Target, a DUF3168 domain-containing protein from Bacillaceae (possibly one domain of it): MSEVINKLKTVVLNQVSSEIIESNPPFVEPIVSSVVYILTAPFDLKDAYEHATYDYTNDEFEVETVQVMNERLQQIMDTLETTPSSKLGKFIIKLYLNSLSELASISESWKHLYNEVTKCLQV

Starting binder, a nanobody (VHH): EVQLLESGGGLVQPGGSLRLSCAASGRTSGIIIMAWFRQAPGKERELVSEIINFIGTYYADSVKGRFTISRDNSKNTLYLQMNSLKPEDTAVYYCNAWVWEDYREYDYWGQGTLVTVSS

Backbone model:
Amino acid sequence: MSEVINKLKTVVLNQVSSEIIESNPPFVEPIVSSVVYILTAPFDLKDAYEHATYDYTNDEFEVETVQVMNERLQQIMDTLETTPSSKLGKFIIKLYLNSLSELASISESWKHLYNEVTKCLQV
Amino acid sequence: EVQLLESGGGLVQPGGSLRLSCAASGRTSGIIIMAWFRQAPGKERELVSEIINFIGTYYADSVKGRFTISRDNSKNTLYLQMNSLKPEDTAVYYCNAWVWEDYREYDYWGQGTLVTVSS
């Protein structure tokens, strides 16, 4: 778990770039940790499913994972006392989606999650 | 790109009601956030209300309980129902759409519609 968290933190930190600097908040570390919290959802659910005795499909896992990721996105907006339309809220969403996109470029599982997450957020 | 067209502004007495509309056209499939902002003379533009698909709605404290944001599922149209209007609600109201498409963000604004609340 800590190795996964450190790798996800590295991915998110790499997405903090000059393109995002104008939205750069004074305390980047809490934001990075919040985005990592969203990205840990599939690992947290995998742990829960290891205790389940029933069969589950990749589709069922993916649907629930996307739901948790969307719930966590809402939770971190509340925790950071911001809204999606604010400069900070848009910075958080952009950082999240860029990090997901990077993970999607190296993993089919993350690619499926990226596609489903963006569908849910889009029209 | 997305075009946004606001309508429904006008002059109304205190305590009255108005409904603003924002019709979105063009490449609307990537819209993540739709919002209403307002700008009163001599003030900075402020968020009034927003809707994000699947997640929910938000309201500024100054409008909670009086304003309702909603979306027509069939027409790509955002609404703002404004009830119990006060003189301090006088402003130009702007529709905003924030889009994620092709791994990039885009921000679109309407031209605005004027709401005047006055005796």

The site combines helical and loop surfaces of the target. Its helices supply Asn70, Leu73 and Gln74, a stretch from Lys90 to Ser101, and Tyr114, Thr118, Cys120 and Leu121. Its loops supply Thr83 to Ser85 and the chain's end, Gln122 and Val123. Residues are numbered sequentially along each chain, not by an antibody scheme.

Every structure and binding outcome described here is a computational prediction, not a measurement. Each step mutates the binder and compares the result with the template, the best design up to that point.

Q: Is the I52M variant predicted to bind worse than the starting template?

A: No, far better. In CDR2, Ile52 rests against the target's Pro84. Met52 keeps that contact and also reaches the target's Ile93 and Leu121. Its longer, flexible side chain probably fills a hydrophobic space that branched isoleucine cannot span. This variant becomes the template.

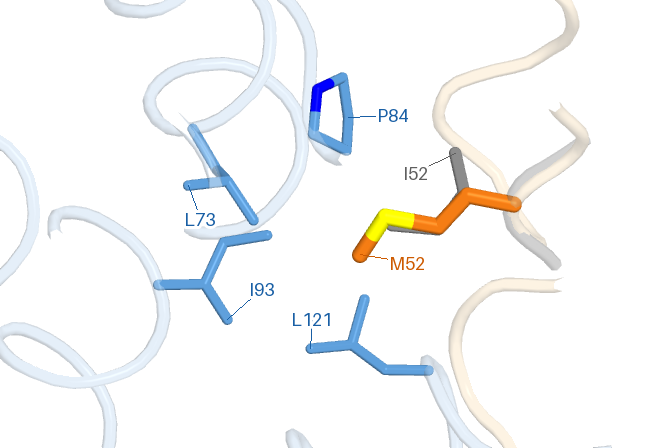
I52M beside the target's Leu73, Pro84, Ile93 and Leu121, with the old side chain gray, the new one orange and target residues blue. Dashes in these pictures mark polar contacts in a single prediction; some don't hold up in repeat predictions, and the text doesn't count them.

Q: Is there any binding benefit from W98M with W100F?

A: None. The pair is a large predicted liability. In CDR3, Trp98 lies against the target's Lys90, Ile93 and Lys94, whereas Met98 keeps only Lys90. Phe100 retains Trp100's contacts with the target's Lys94 and Leu97 but loses Asn98, the hydrogen bond to Tyr114 and a backbone bond to Gln122. Smaller side chains seem to cover this helical surface poorly, though either mutation could be responsible.

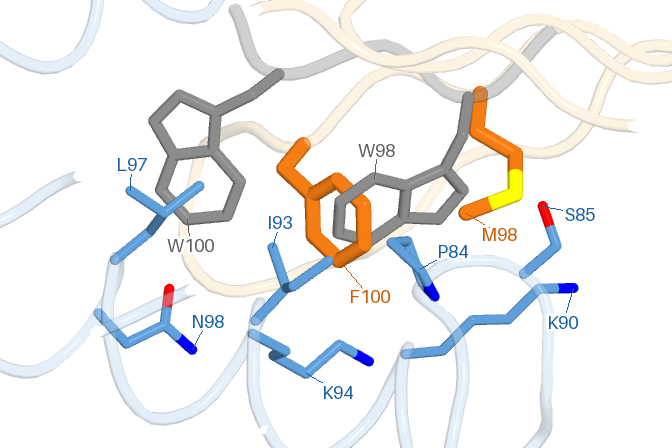
W98M and W100F near the target's Lys90, Ile93, Lys94, Leu97 and Asn98.

Q: Is predicted binding lower or higher after F54I?

A: Neither; it is essentially the same. Phe54 in CDR2 contacts the target's Asn70, and Ile54 adds Cys120 and Leu121. Meanwhile the binder's Met52 loses Leu121, Ile32 loses Gln122, and Ile55 loses a backbone hydrogen bond to Gln74. Gains and losses may cancel, and the template stays.

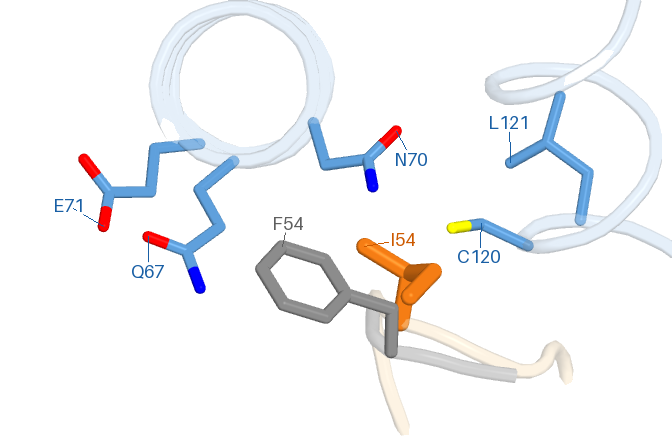
F54I with the target's Asn70, Cys120 and Leu121.

Q: Classify the predicted effect of G30R with A35T on binding as increased, decreased or unchanged.

A: Decreased, by a large margin. In CDR1, position 30 only grazes the target's Gln122 and position 35 only grazes Ser85, both before and after. The contacts do not explain the drop. Losing glycine's flexibility or crowding position 35 could disturb the binder's own shape.

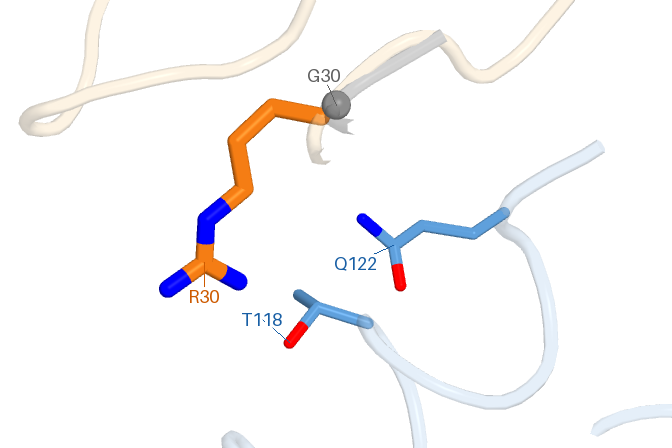
G30R near the target's Thr118 and Gln122.

Q: Is the S29P variant expected to bind worse than the template?

A: No, they are comparable. Ser29 in CDR1 brushes the target's Gln122 and Val123, while Pro29 brushes only Gln122. The binder's Trp100 also loses its backbone bond to Gln122. This peripheral position appears to tolerate a rigid residue, but the mutation is not kept.

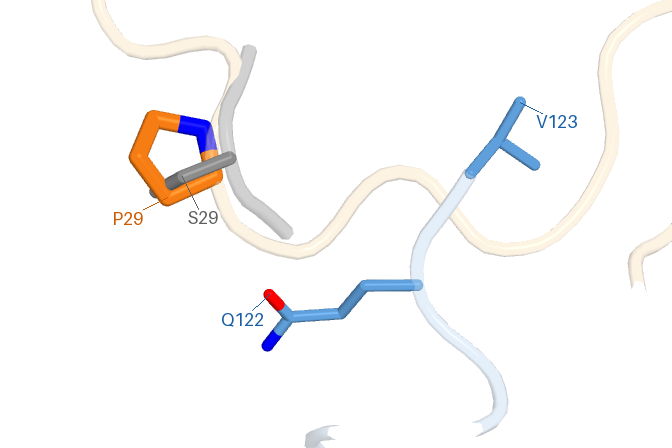
S29P beside the target's Gln122 and Val123.

Q: Does S29G with N96K bring any binding benefit?

A: No, the predicted cost is large. Gly29 gives up only a faint touch on the target's Val123. In CDR3, Asn96 hydrogen-bonds to the target's Lys90, and Lys96 replaces that bond with a positive charge close to another. Repulsion is the likelier cause, although N96K is not tested alone.

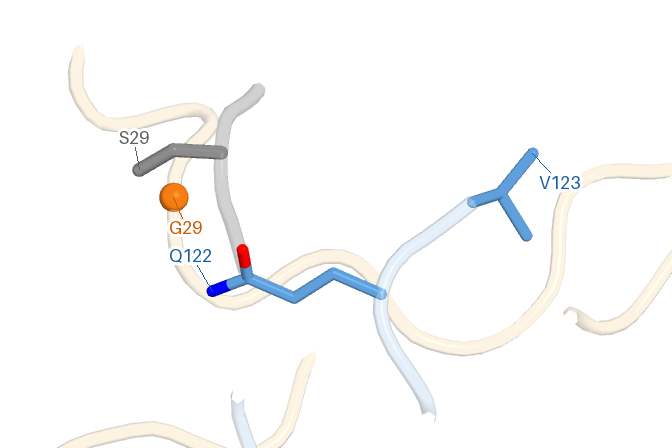
S29G beside the target's Gln122 and Val123.

Q: Does N53D leave modelled binding lower or higher?

A: Lower. Asn53 in CDR2 sits against the target's Leu121 and hydrogen-bonds to the backbone of Gln122. Asp53 merely skims Cys120 and Leu121, and the binder's Phe54 loses the target's Asn70. Aspartate lacks asparagine's amide hydrogen-bond donor, and its charge probably suits this spot poorly.

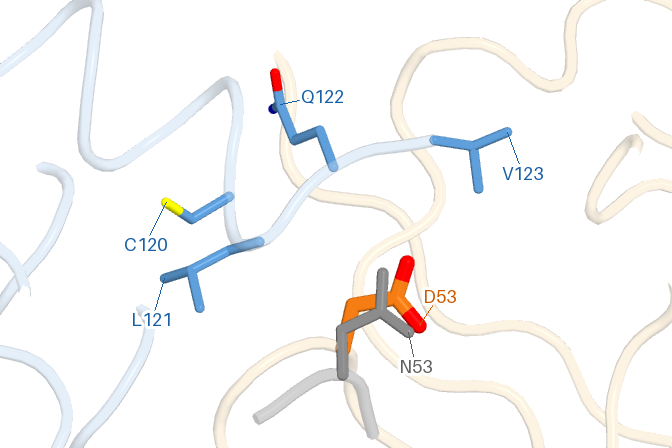
N53D with the target's Cys120, Leu121, Gln122 and Val123.

Q: With F54L and W98F together, is predicted binding increased, decreased or unchanged?

A: Essentially unchanged, so the template stays. Leu54 contacts the target's Cys120 instead of Asn70. Phe98 lets go of the target's Lys94 but holds Lys90 and Ile93. A smaller aromatic ring apparently serves at position 98, at least in this pairing.

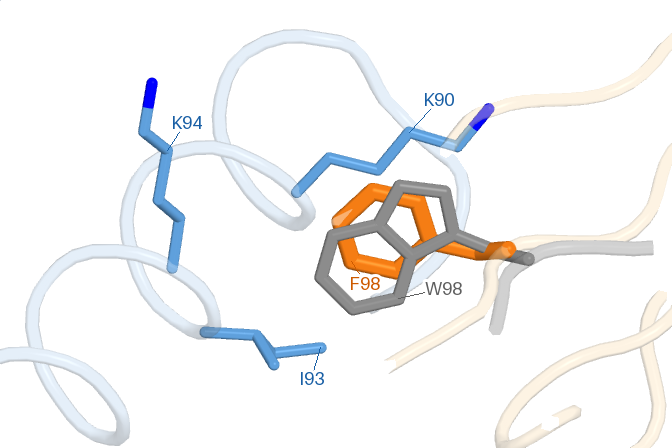
W98F against the target's Lys90, Ile93 and Lys94.

Q: Is the Y58M variant a worse binder than the template in the predictions?

A: No, the two are about level. Tyr58 in CDR2 leans on the target's Thr83, which Met58 hardly reaches. The tyrosine ring therefore seems to contribute little, and the template is unchanged.

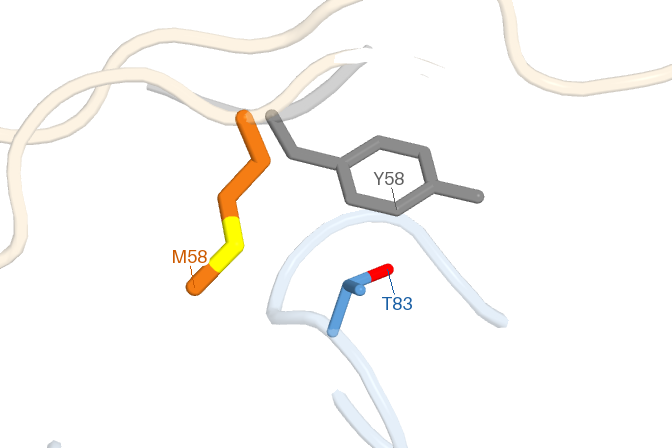
Y58M beside the target's Thr83.

Q: Is any binding benefit expected from W98I?

A: None. It is a severe predicted liability. Trp98 spans the target's Lys90, Ile93 and Lys94, but with Ile98 the binder cannot be placed reliably on the target. Hydrophobicity alone seems insufficient here. A flat ring, as in tryptophan or phenylalanine, may fit better along the lysines' hydrocarbon stems.

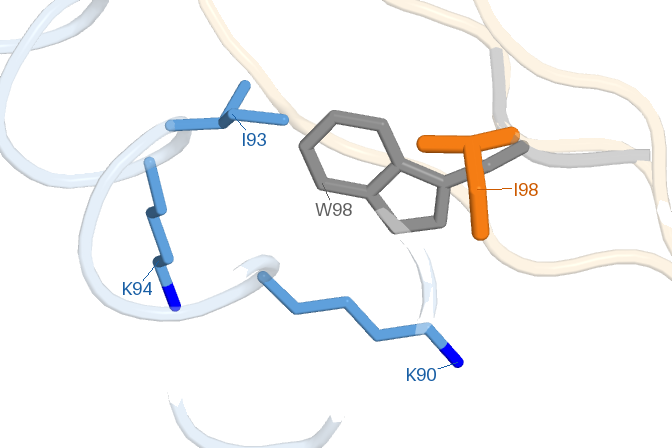
W98I with the target's Lys90, Ile93 and Lys94.

Q: Is computed binding lower or higher after E105R?

A: Much lower. Glu105 in CDR3 lies against the target's Lys94, with which it forms a salt bridge in the starting design. The Arg105 variant has no dependable modelled position. Reversing the charge beside this lysine plausibly turns attraction into repulsion.

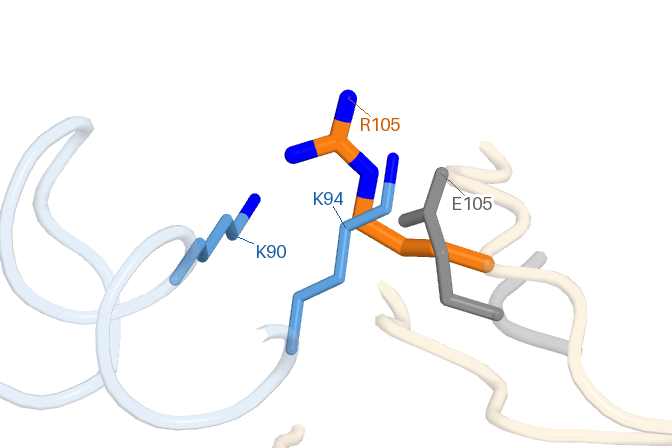
E105R near the target's Lys90 and Lys94.

Q: Classify the predicted effect of T28G on binding.

A: Essentially unchanged. Thr28 in CDR1 just grazes the target's Val123, and Gly28 makes no consistent contact. The binder's Trp100 again loses its backbone bond to Gln122 without evident cost, suggesting that this bond is dispensable. The mutation is not kept.

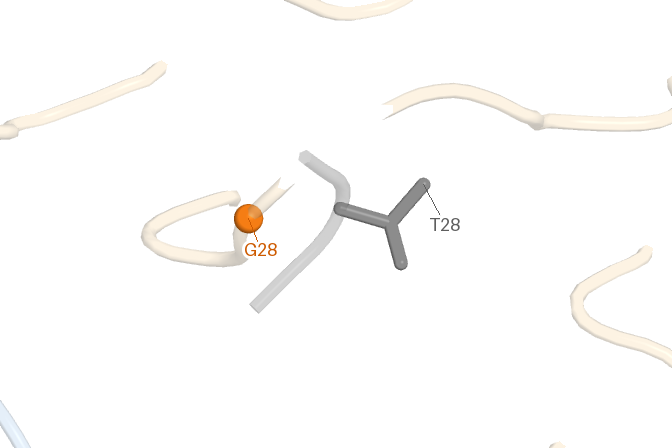
T28G, with the old binder laid onto the new pose and no target residue close enough to draw.

Q: Is the variant with S29N and W98R predicted to bind worse than the template?

A: Yes, far worse. No trustworthy binding arrangement emerges, so the new contacts are unknown. Ser29 is peripheral, whereas Arg98 puts a positive charge where tryptophan lay against the target's Lys90, Ile93 and Lys94. That makes W98R the stronger suspect, though it is not isolated.

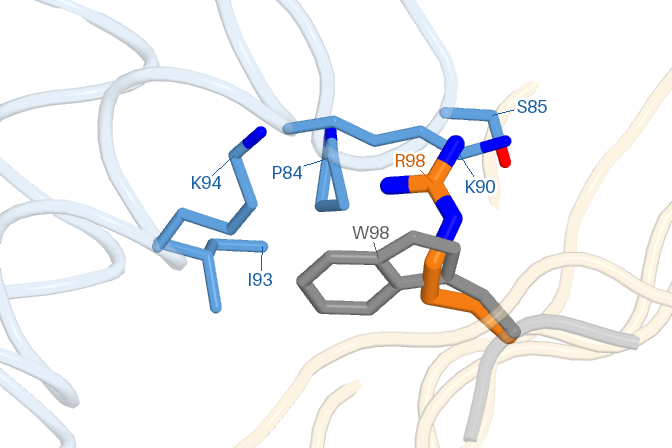
W98R, with the variant laid onto the earlier design's pose, near the target's Lys90, Ile93 and Lys94.

Q: Is there any predicted binding benefit from S29K with I33L?

A: No benefit, no harm. Lys29 brushes the target's Gln122 and Val123 just as serine does. Leu33, also in CDR1, keeps isoleucine's contact with the target's Pro84 and adds Ser85. Exchanging similar hydrophobic side chains seems acceptable there, but neither mutation is carried forward.

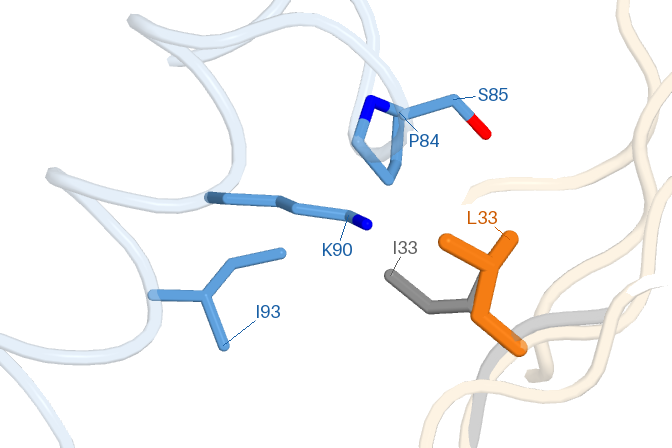
I33L near the target's Pro84 and Ser85.

Q: Is predicted binding lower or higher after F54I with Y58L?

A: Higher. Ile54 extends from the target's Asn70 to Cys120 and Leu121 and gains a backbone hydrogen bond to Gln74. Leu58 keeps tyrosine's contact with the target's Thr83. Elsewhere, the binder's Met52 loses Leu121, Asn53 loses its bond to Gln122, and Ile55 loses Leu73. Since F54I alone makes little difference, Y58L appears to contribute, by itself or through the pairing. Both join the template.

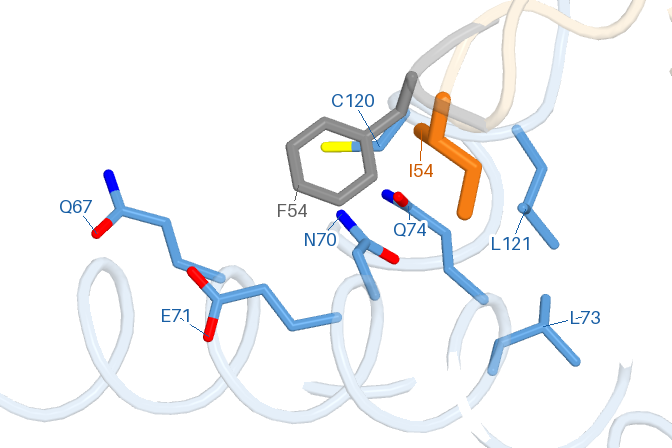
F54I among the target's Asn70, Gln74, Cys120 and Leu121.

Q: Classify predicted binding after E50K with D107Y as increased, decreased or unchanged.

A: Sharply decreased, with no reliable placement of the binder. Glu50 in CDR2 nestles against the target's Pro84 and Ser85, hydrogen-bonding to both the side chain and backbone of Ser85. Asp107 in CDR3 forms a salt bridge with the target's Lys90. Lysine cannot accept those hydrogen bonds and tyrosine lacks the negative charge, so either mutation could explain the loss.

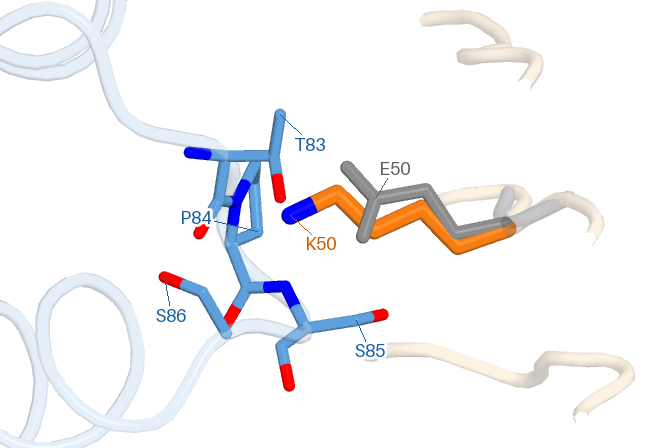
E50K, with the variant laid onto the earlier design's pose, beside the target's Thr83, Pro84 and Ser85.

Q: Is the variant with W98Y and W100Q expected to bind worse than the template?

A: Yes, much worse. Tyr98 keeps the target's Lys90 but loses Ile93 and Lys94. Gln100 still meets the target's Lys94 and Leu97 and hydrogen-bonds to Asn98, but the bonds to Tyr114 and Gln122 disappear. The binder's Asn96 also loses its bond to Lys90, and Tyr103 loses Tyr114. New contacts near the target's chain end do not compensate. Smaller, more polar side chains seem a poor trade, though their separate effects are unknown.

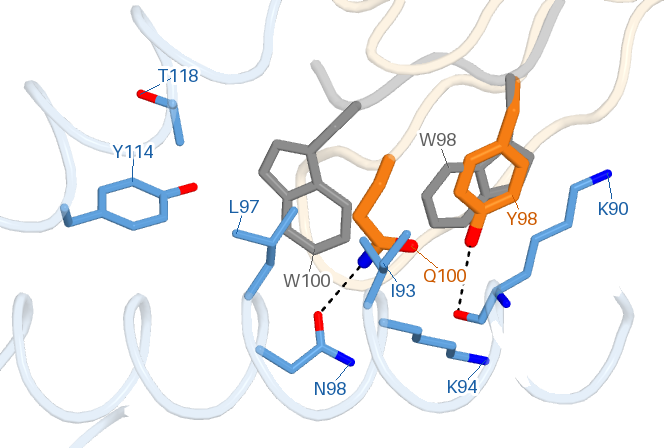
W98Y and W100Q with the target's Lys90, Ile93, Lys94, Leu97, Asn98 and Tyr114.

Q: Is there any binding benefit from I55G with E105D?

A: Yes, a predicted benefit, and both enter the template. In CDR2, Gly55 only skims the target's Gln74, against which Ile55 rested. The shorter Asp105 preserves glutamate's contact and salt bridge with the target's Lys94. The binder's Asn53 regains its bond to Gln122, while Met52 loses Ile93. Glycine may let the loop settle, or aspartate may hold its charge more firmly in place, but the contacts do not settle which mutation helps.

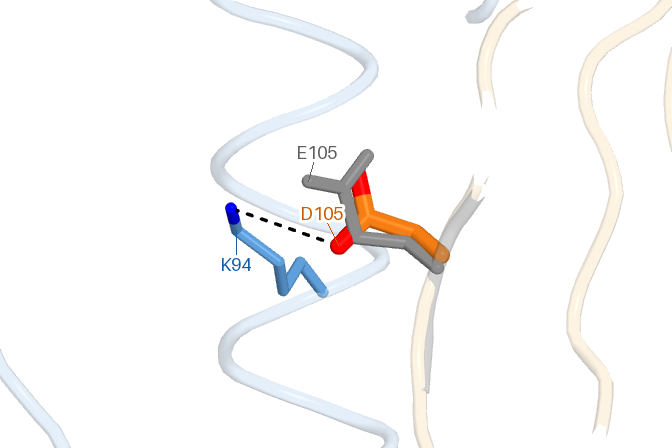
E105D beside the target's Lys94.

The best design overall carries I52M, F54I, I55G, Y58L and E105D. It is predicted to bind far better than the starting design, with a confidently modelled interface.

Final binder: EVQLLESGGGLVQPGGSLRLSCAASGRTSGIIIMAWFRQAPGKERELVSEIMNIGGTLYADSVKGRFTISRDNSKNTLYLQMNSLKPEDTAVYYCNAWVWEDYRDYDYWGQGTLVTVSS

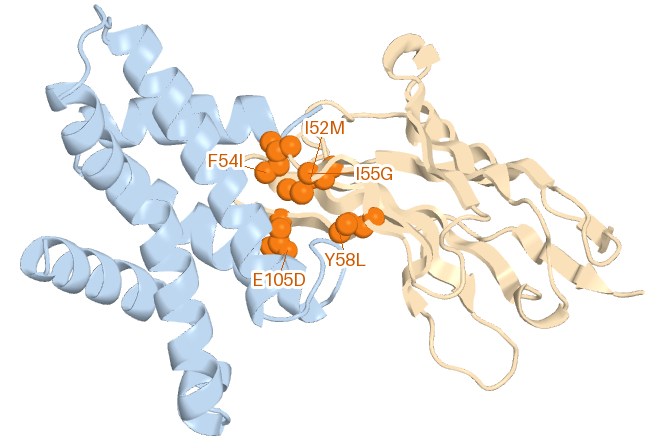
The whole final complex, with the target pale blue, the binder pale orange and the side chains that differ from the start as orange spheres.

Against this target, the predictions favor broad aromatic side chains in CDR3. Trp98 covers the target's Lys90, Ile93 and Lys94, and phenylalanine is the only replacement tried that appears tolerated. Trp100 covers the target's Lys94 and Leu97 and hydrogen-bonds to Tyr114, although it is never mutated alone. Around the two target lysines, the predictions favor acidic residues at binder positions 105 and 107 and a neutral hydrogen-bond partner at 96.

In CDR2, they favor methionine at 52, beside the target's Pro84, and the combination of Ile54 against Cys120 and Leu121 with Leu58 against Thr83. Binder position 55 can do without a side chain, at least alongside Asp105. Glu50 and Asn53 supply hydrogen bonds to the target's Ser85 and Gln122, while the binder's peripheral positions 28 and 29 show little to gain.

The predictions argue against positive charge near the target's Lys90 and Lys94, a non-aromatic side chain at binder position 98, aspartate at 53, and the pairing of Arg30 with Thr35.